# Reading a nanobody interface with an AlpA family regulator

An arginine on a loop of the target is the landmark of this site: the starting nanobody meets it with both backbone hydrogen bonds and a salt bridge. Beside it, a helix presents a patch of leucine, phenylalanine and alanine. The target is an AlpA family transcriptional regulator from Methylobacterium, possibly one domain of it.

Target sequence: MPRSVRTSERPERPALPFAPKGISRLEAARYVGVSVTTFDEMVRERLMPRPKQVGSRVLWDRAQVDLFFEALPEREANQESDEDILARLG

Starting nanobody: EVQLVESGGGQVETGGSLRLSCQASGSLDDIDLMAWFRQRPGKEREFVATILLAADSTTYGSSVKGRFTISRDNAKSTVYLQMNSLKPEDTAVYYCYAYEDGVESWGQGTQVTVSS

Folding the sequences together gives this model.
């Protein structure tokens, strides 16, 4: 059985390179936690980086995806509070 | 490719303020994201603040939140970092970063030194 810390492994042990620098469209969407359709829309809206062409493959730079994700609007900065949202749904 | 020129660095006492500027060679409308990073002595480069230009969304690193403000002036093609309530641990080389249509660009860096 895998240990949950496959995960949170000991600090001396380098992480296995199962998270490549270049990730596919499906992988990028999964990494961000959205559908592929939503991820495509984010790219069109300049909320996510554009992919790289590597031969016949289209890949996203994972570090760039991270940077754009960190820059996305925080709920409170650009959106109603949870209280405001819940009041409207009533 | 965007050219970035930082300015506004210098020496200031603890509790003081500085404003850094990063002028881009082209229109900010063409840039997807701009950010400030810093490298403190003996440390790796770290994220400070970002502005996602299409959404006009700003985000800050936890150590500077509430003290630093990133803003922009489209007419001058410039992004600013207003640094208030400065502390000695804010001493670092500050770098401007831009991402435009797949291309990353970095400024030369500007030194900020906060004395006790």
């Amino acid at each position: 059985m895998p240990r949950s810390v496959r995960t949170s492994e000991r600090p001396e042990r380098p992480a296995l390179p199962f998270a490549p620098k270049g990730i596919s469209r499906l992988e990028a969407a999964r990494y961000v936690g959205v559908s592929v359709t939503t991820f495509d829309e984010m790219v069109r809206e300049r909320l996510m980086p554009r992919p790289k062409q590597v031969g016949s493959r289209v890949l996203w730079d994972r570090a760039q995806v991270d940077l754009f994700f960190e820059a996305l609007p925080e709920r409170e900065a650009n959106q109603e509070s949870d209280e405001d949202i819940l009041a409207r749904l009533g | 490719e965007v050219q970035l020129v930082e300015s506004g660095g210098g020496q200031v006492e603890t509790g003081g303020s500085l404003r850094l500027s990063c002028q881009a060679s082209g229109s900010l409308d063409d840039i997807d994201l701009m950010a400030w990073f810093r490298q403190r002595p003996g440390k790796e480069r770290e994220f400070v603040a970002t502005i996602l230009l299409a959404a006009d969304s700003t985000t800050y690193g936890s150590s500077v939140k509430g003290r630093f403000t990133i803003s922009r002036d489209n007419a001058k093609s410039t992004v600013y970092l207003q640094m208030n309530s400065l502390k000695p641990e804010d001493t670092a080389v500050y770098y401007c970063y831009a991402y435009e249509d797949g291309v990353e660009s970095w400024g030369q860096g500007t030194q900020v030194t906060v004395s006790s």

All structures and binding outcomes here are computational estimates, and none has been measured. Numbering runs sequentially along each chain and follows no antibody scheme.

The landmark is target Arg46, and the patch comprises target Leu67, Phe68 and Ala71, bordered by Gln64. The binder reaches them with its loops, CDR1, CDR2 and CDR3, and part of its framework. Mutations are always in the binder, and each candidate is built on and compared with the template, the best design so far.

1. This candidate has glutamate in place of Asp32, arginine in place of Tyr99 and proline in place of Glu104. Asp32, in CDR1, forms the salt bridge to target Arg46 and touches Phe68. In CDR3, Tyr99 lies against target Pro49, Gln64 and Phe68 and hydrogen-bonds to the Arg50 backbone, while Glu104 touches Gln64. By prediction, the variant should bind far less tightly than the template. No reliable pose emerges, so the blame cannot be divided.

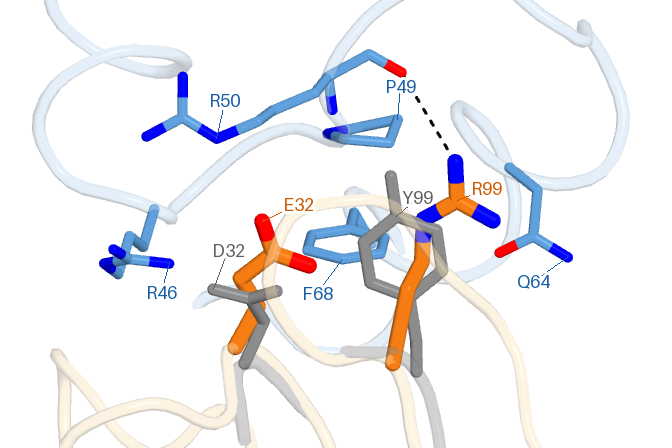
Arginine in place of Tyr99 and glutamate in place of Asp32 near target Arg46, Arg50 and Phe68, with old side chains gray, new ones orange and target residues blue. These views use one predicted model apiece and draw its polar contacts as dashes; the discussion ignores those that don't recur across predictions.

2. Next come tyrosine in place of Ala54, methionine in place of Tyr97 and asparagine in place of Glu104. Ala54, in CDR2, grazes target Glu45 and Arg46; Tyr97 and Glu104, in CDR3, meet target Leu67 and Gln64 respectively. Checked in silico, the set looks like a major downgrade. The complex is too uncertain to read, though crowding at position 54 or poorer cover of target Leu67 could contribute.

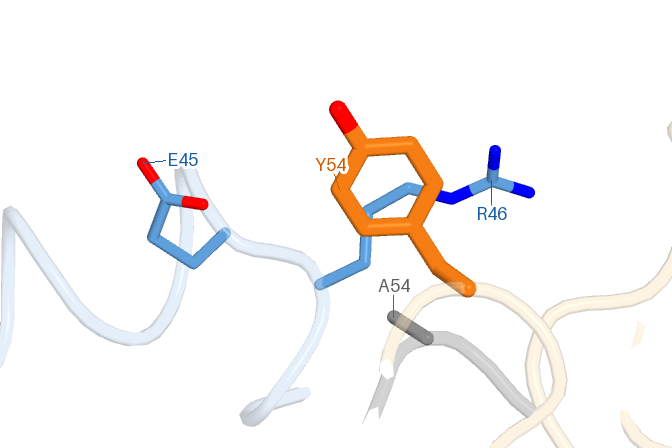
Tyrosine in place of Ala54, with target Glu45 and Arg46.

3. Leucine in place of Tyr99 removes the ring that touches target Pro49, Gln64 and Phe68, along with the hydroxyl that bonds to the Arg50 backbone. This mutation seems unfavorable to predicted binding. Leucine keeps only Gln64 and Phe68, while binder Gly102 gains a backbone hydrogen bond to Gln64 and binder Glu104 loses touch with it. A purely nonpolar side chain may suit this partly polar edge poorly.

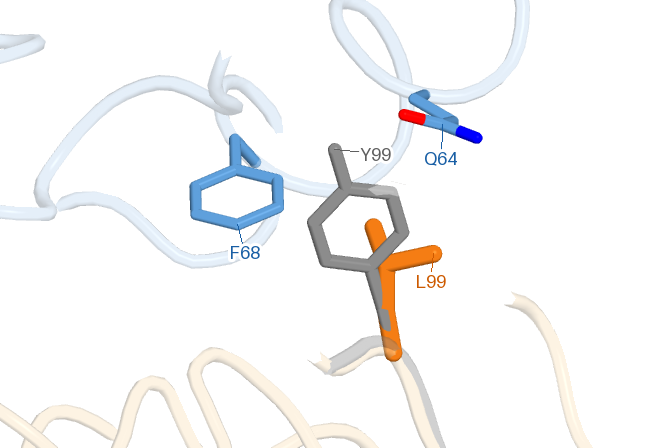
Leucine in place of Tyr99, with target Gln64 and Phe68 and the old binder overlaid on the new pose.

4. Here we have methionine in place of Asp32, phenylalanine in place of Leu52 and threonine in place of Asp56. Asp32 pairs with target Arg46. In CDR2, Leu52 nestles among target Leu47, Phe68, Ala71 and Leu72, while Asp56 has no lasting partner. The modelled variant is likely to bind less avidly than the template. Phe52 keeps the same neighbors and Thr56 stays free, but Met32 rests on target Arg46 and Phe68 without a salt bridge. Hydrogen bonds from binder Asp29 and Ile31 to Arg46, and from binder Ser57 to Ala71, also disappear, so lost polar anchoring is a plausible cause.

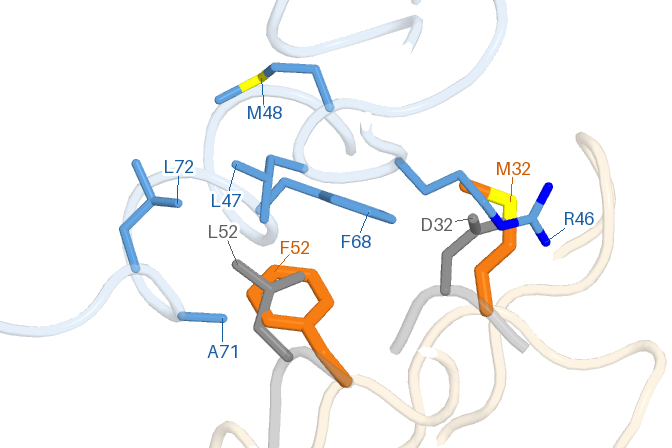
Phenylalanine in place of Leu52 and methionine in place of Asp32, with target Arg46, Leu47, Phe68 and Leu72.

5. The mutations are tyrosine in place of Leu33, valine in place of Ser57 and glutamine in place of Gly102. Leu33, in CDR1, sits on target Leu67 and Phe68; Ser57, in CDR2, bonds to the target's Ala71 backbone and touches Pro73; Gly102, in CDR3, skims target Lys52 and Gln64. The computed binding call is a large loss, with no dependable pose. Valine lacks serine's hydroxyl, and tyrosine may crowd the helix.

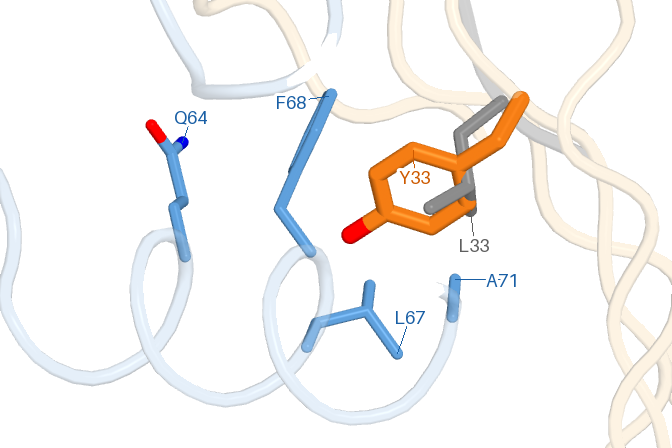
Tyrosine in place of Leu33, overlaid on the earlier pose, with target Leu67, Phe68 and Ala71.

6. Now take phenylalanine in place of Leu33, glycine in place of Asp56 and arginine in place of Gly102. Leu33 covers target Leu67 and Phe68, Asp56 is unengaged, and Gly102 just reaches target Lys52 and Gln64. As I read the prediction, this is a heavy loss for binding. The binder cannot be placed with confidence. As in candidate 5, positions 33 and 102 both grow, so either might be short of room.

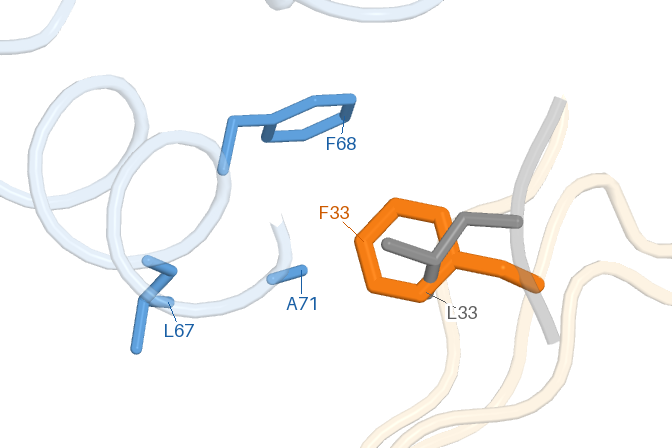
Phenylalanine in place of Leu33, with target Leu67, Phe68 and Ala71.

7. CDR2 receives valine in place of Ala54, valine in place of Asp56 and phenylalanine in place of Thr59. Ala54 brushes target Glu45 and Arg46, Asp56 has no regular contact, and Thr59 hydrogen-bonds to the target's Glu70 backbone. This variant is expected to bind more tightly, and it becomes the template. Val54 now leans on target Arg46 and Phe59 on Glu70, while Val56 remains free. Binder Phe47 and Thr50 gain target Leu67, and binder Ala55 gains Pro73. Broader packing may outweigh the losses, which include binder Lys65's salt bridge to target Glu74 and binder Leu52's contact with target Leu47.

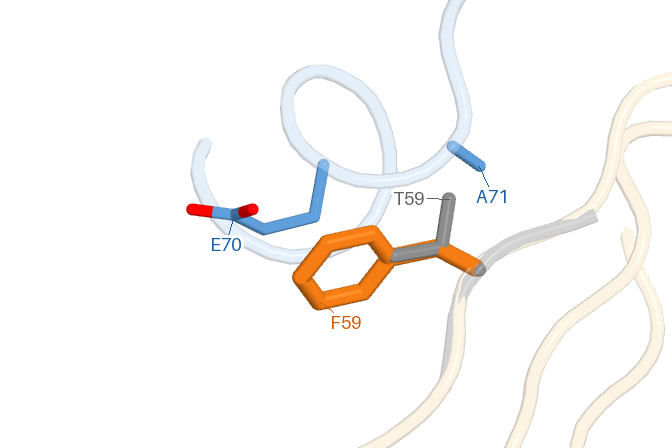
Phenylalanine in place of Thr59, with target Glu70 and Ala71 and the old binder overlaid on the new pose.

8. Asparagine in place of Asp30 neutralizes a CDR1 residue that only grazes target Arg46. Checked in silico, it looks like a wash, and the template stands. Asparagine makes the same glancing contact, which suggests that this charge contributes little despite the nearby arginine.

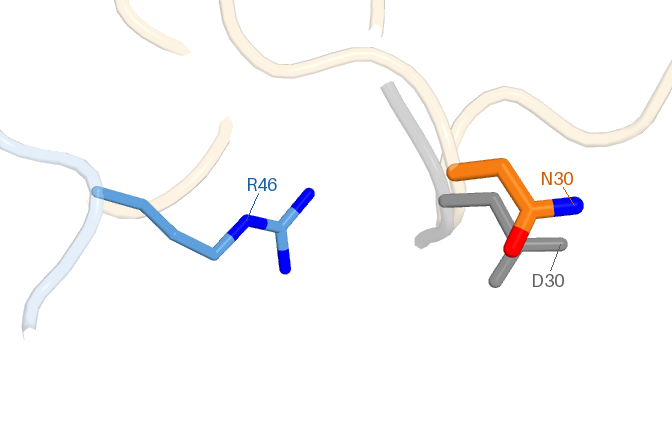
Asparagine in place of Asp30, with target Arg46.

9. Serine in place of Tyr99 shrinks the residue that spans target Pro49, Arg50, Gln64 and Phe68. The mutation seems favorable to predicted binding and is carried forward. Serine still touches Phe68 and hydrogen-bonds to Gln64, as does the backbone of binder Gly102. Binder Leu52 regains target Leu47, although binder Asp101 loses its salt bridge to target Arg50 and binder Glu104 a hydrogen bond to Gln64. Since leucine also allows the Gly102 bond, the advantage probably lies in serine's small size and well-placed hydroxyl.

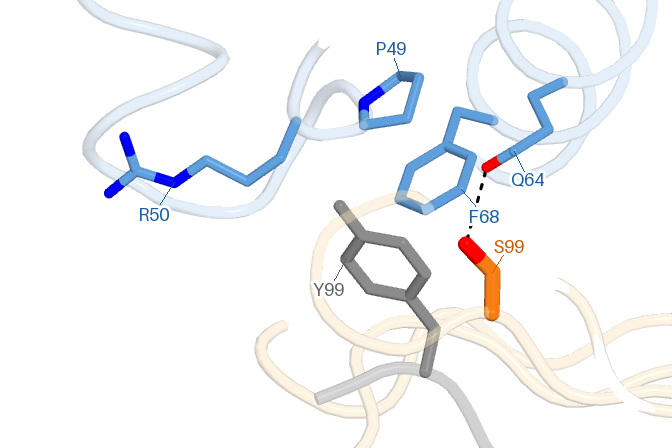
Serine in place of Tyr99, with target Pro49, Arg50, Gln64 and Phe68.

10. CDR1 takes serine in place of Asp29, glutamate in place of Asp32 and isoleucine in place of Leu33. The aspartates hold target Arg46, by backbone and side chain respectively, and Leu33 covers target Leu67 and Phe68. The modelled variant is likely to bind less avidly than the template. Ser29 keeps the backbone bond and Ile33 the same partners, but Glu32 touches Arg46 without a salt bridge. Glutamate's extra length may misplace the charge, though contacts elsewhere also change and no mutation is isolated.

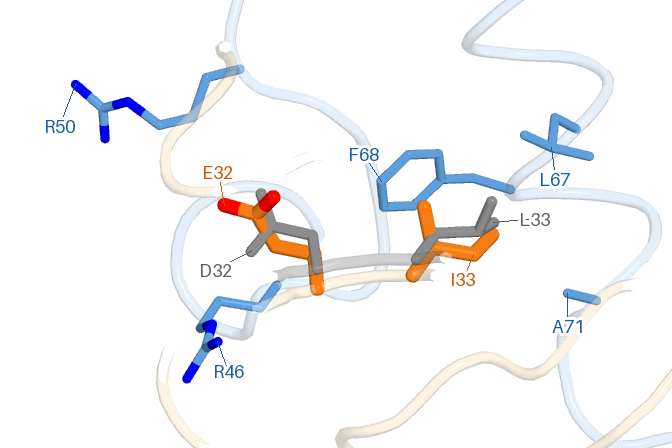
Isoleucine in place of Leu33 and glutamate in place of Asp32, with target Arg46, Leu67 and Phe68.

11. This candidate has phenylalanine in place of Asp32, isoleucine in place of Leu33 and proline in place of Thr50. Asp32 pairs with target Arg46, Leu33 meets Leu67 and Phe68, and Thr50, in CDR2, meets Leu67 and Ala71. The computed call is a large loss of binding. No trustworthy pose remains, but phenylalanine cannot form the salt bridge, and proline may distort the start of CDR2.

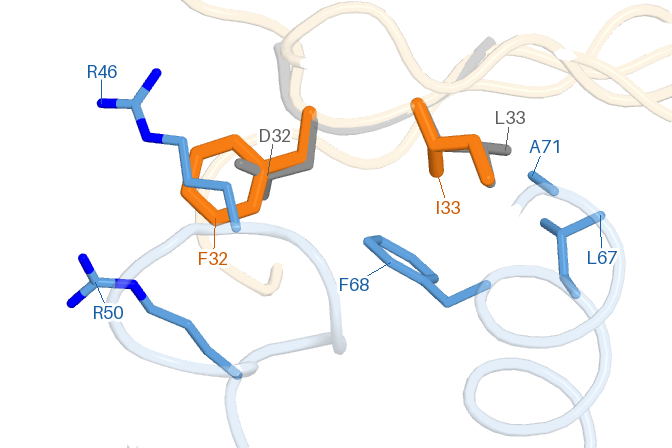
Phenylalanine in place of Asp32 and isoleucine in place of Leu33, with target Arg46, Leu67 and Phe68.

12. Serine in place of Glu104 removes an acid that touches target Gln64 and lies near the similarly charged target Asp61. The way I see it, this is a non-event for predicted binding, and the template stays. Serine hydrogen-bonds to Gln64 and the pose shifts. The new bond and relief from repulsion may merely offset lost packing.

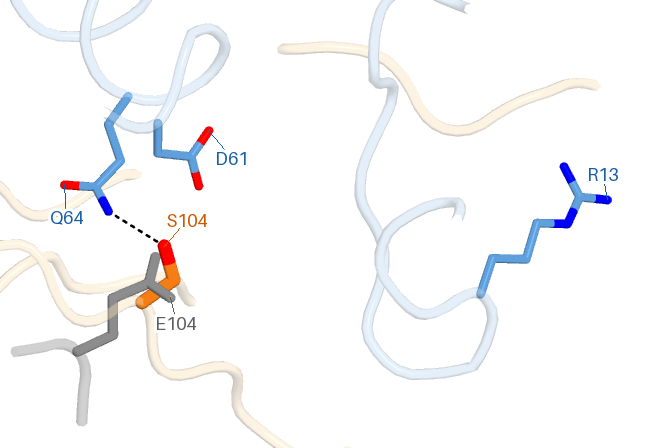
Serine in place of Glu104, with target Arg13, Asp61 and Gln64.

13. Consider phenylalanine in place of Leu33, phenylalanine in place of Tyr97 and threonine in place of Gly102. Leu33 and Tyr97 share target Leu67, Leu33 also touches Phe68, and the Gly102 backbone bonds to target Gln64. By prediction, the variant should bind far less tightly than the template. Its pose is unresolved. Added bulk at positions 33 and 102 is again suspect, and again the effects cannot be separated.

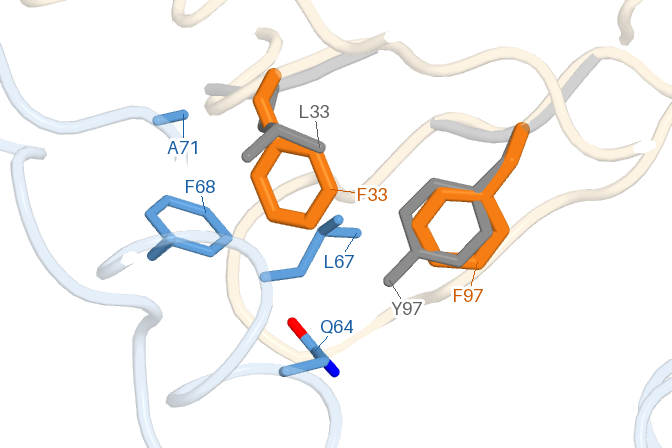
Phenylalanine in place of both Leu33 and Tyr97, overlaid on the earlier pose, with target Gln64, Leu67 and Phe68.

14. Methionine in place of Leu33 is a lone mutation over target Leu67 and Phe68. Checked in silico, it looks like a downgrade. Methionine touches the same residues, so the contacts do not explain the result. Perhaps leucine's branched shape fits the patch better than a longer, more flexible chain.

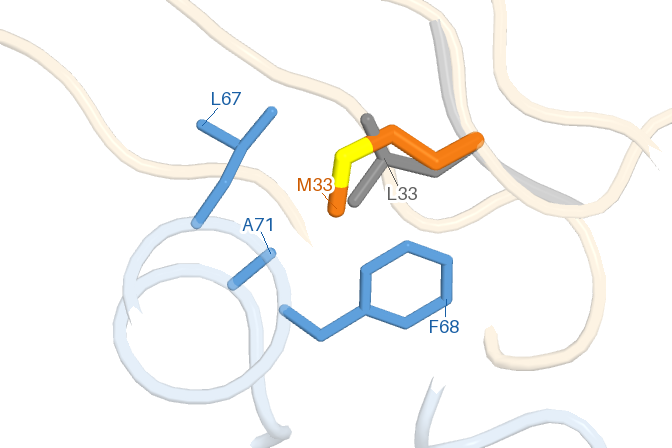
Methionine in place of Leu33, with target Leu67 and Phe68 and the old binder overlaid on the new pose.

15. Aspartate in place of Val56 restores the starting residue at a CDR2 position with no lasting target contact. It seems favorable to predicted binding and enters the template. Aspartate has no steady partner either, so contacts offer no explanation. The result does suggest that the gain in candidate 7 comes from Val54, Phe59 or both.

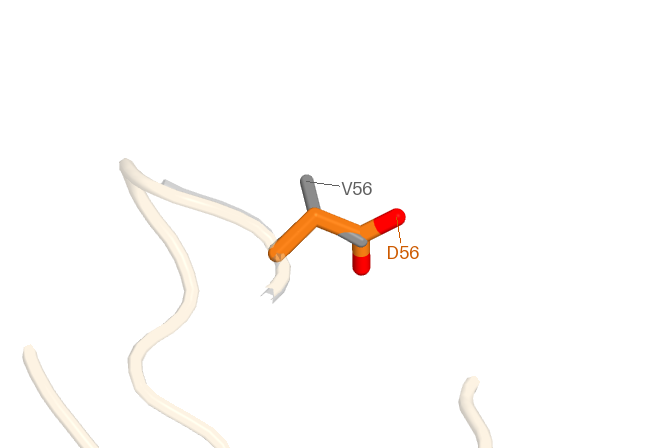
Aspartate in place of Val56, with no target residue close enough to draw.

16. Serine in place of Glu104 is now tried on the updated template, where the glutamate still touches target Gln64 near Asp61. The modelled variant is likely to bind about as well as the template, which is retained. Serine again hydrogen-bonds to Gln64, a reminder that a new bond need not bring a net gain.

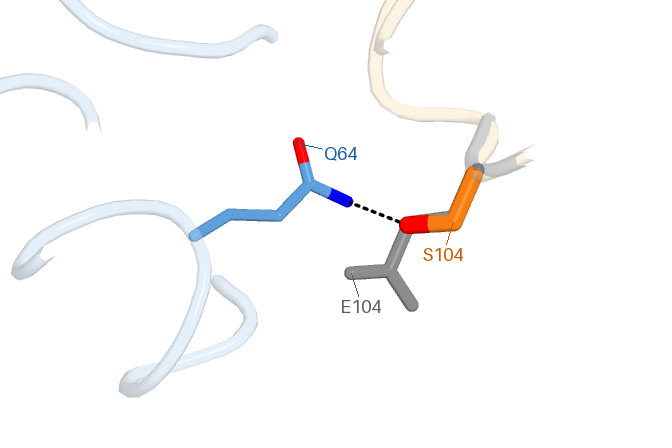
Serine in place of Glu104, with target Gln64 and the old binder overlaid on the new pose.

The best design overall is candidate 15, with valine in place of Ala54, phenylalanine in place of Thr59 and serine in place of Tyr99. It is predicted to bind far better than the starting nanobody, and its interface is modelled with confidence.

Final sequence: EVQLVESGGGQVETGGSLRLSCQASGSLDDIDLMAWFRQRPGKEREFVATILLVADSTFYGSSVKGRFTISRDNAKSTVYLQMNSLKPEDTAVYYCYASEDGVESWGQGTQVTVSS

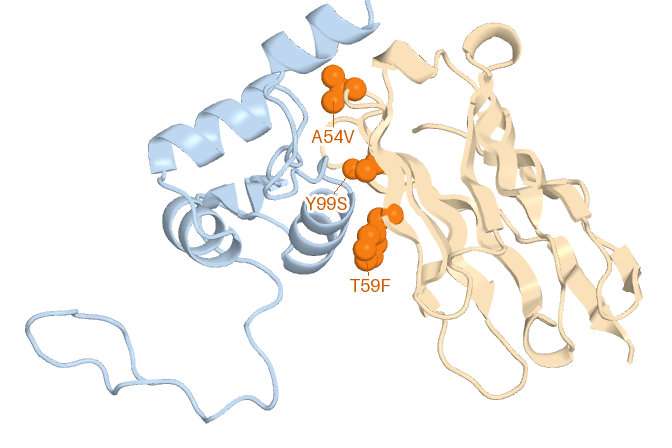
The whole final complex, with the target pale blue, the binder pale orange and side chains that differ from the start as orange spheres.

Against this target, the predictions favor close nonpolar packing on the helix, bordered by well-placed polar groups. Binder Leu33 and Leu52 cover the patch of target Leu67, Phe68 and Ala71, supported by binder Phe47, Thr50 and Tyr97. Target Arg46 appears best served by a short acid at binder position 32, together with backbone bonds from positions 29 and 31. Target Gln64 favors a small hydroxyl side chain at binder position 99 and also engages the Gly102 backbone. In CDR2, the favored combination has Ser57 bonding to the target backbone, hydrophobic Val54 and Phe59, and aspartate over valine at position 56.

The predictions argue directly against methionine at binder position 33 and leucine at 99. They also discourage aromatics at 33, larger residues at 102, replacement of Asp32 and prolines at 50 or 104, although those warnings rest on combined mutations. Removing the charge at position 30 or 104 alone brings no predicted benefit.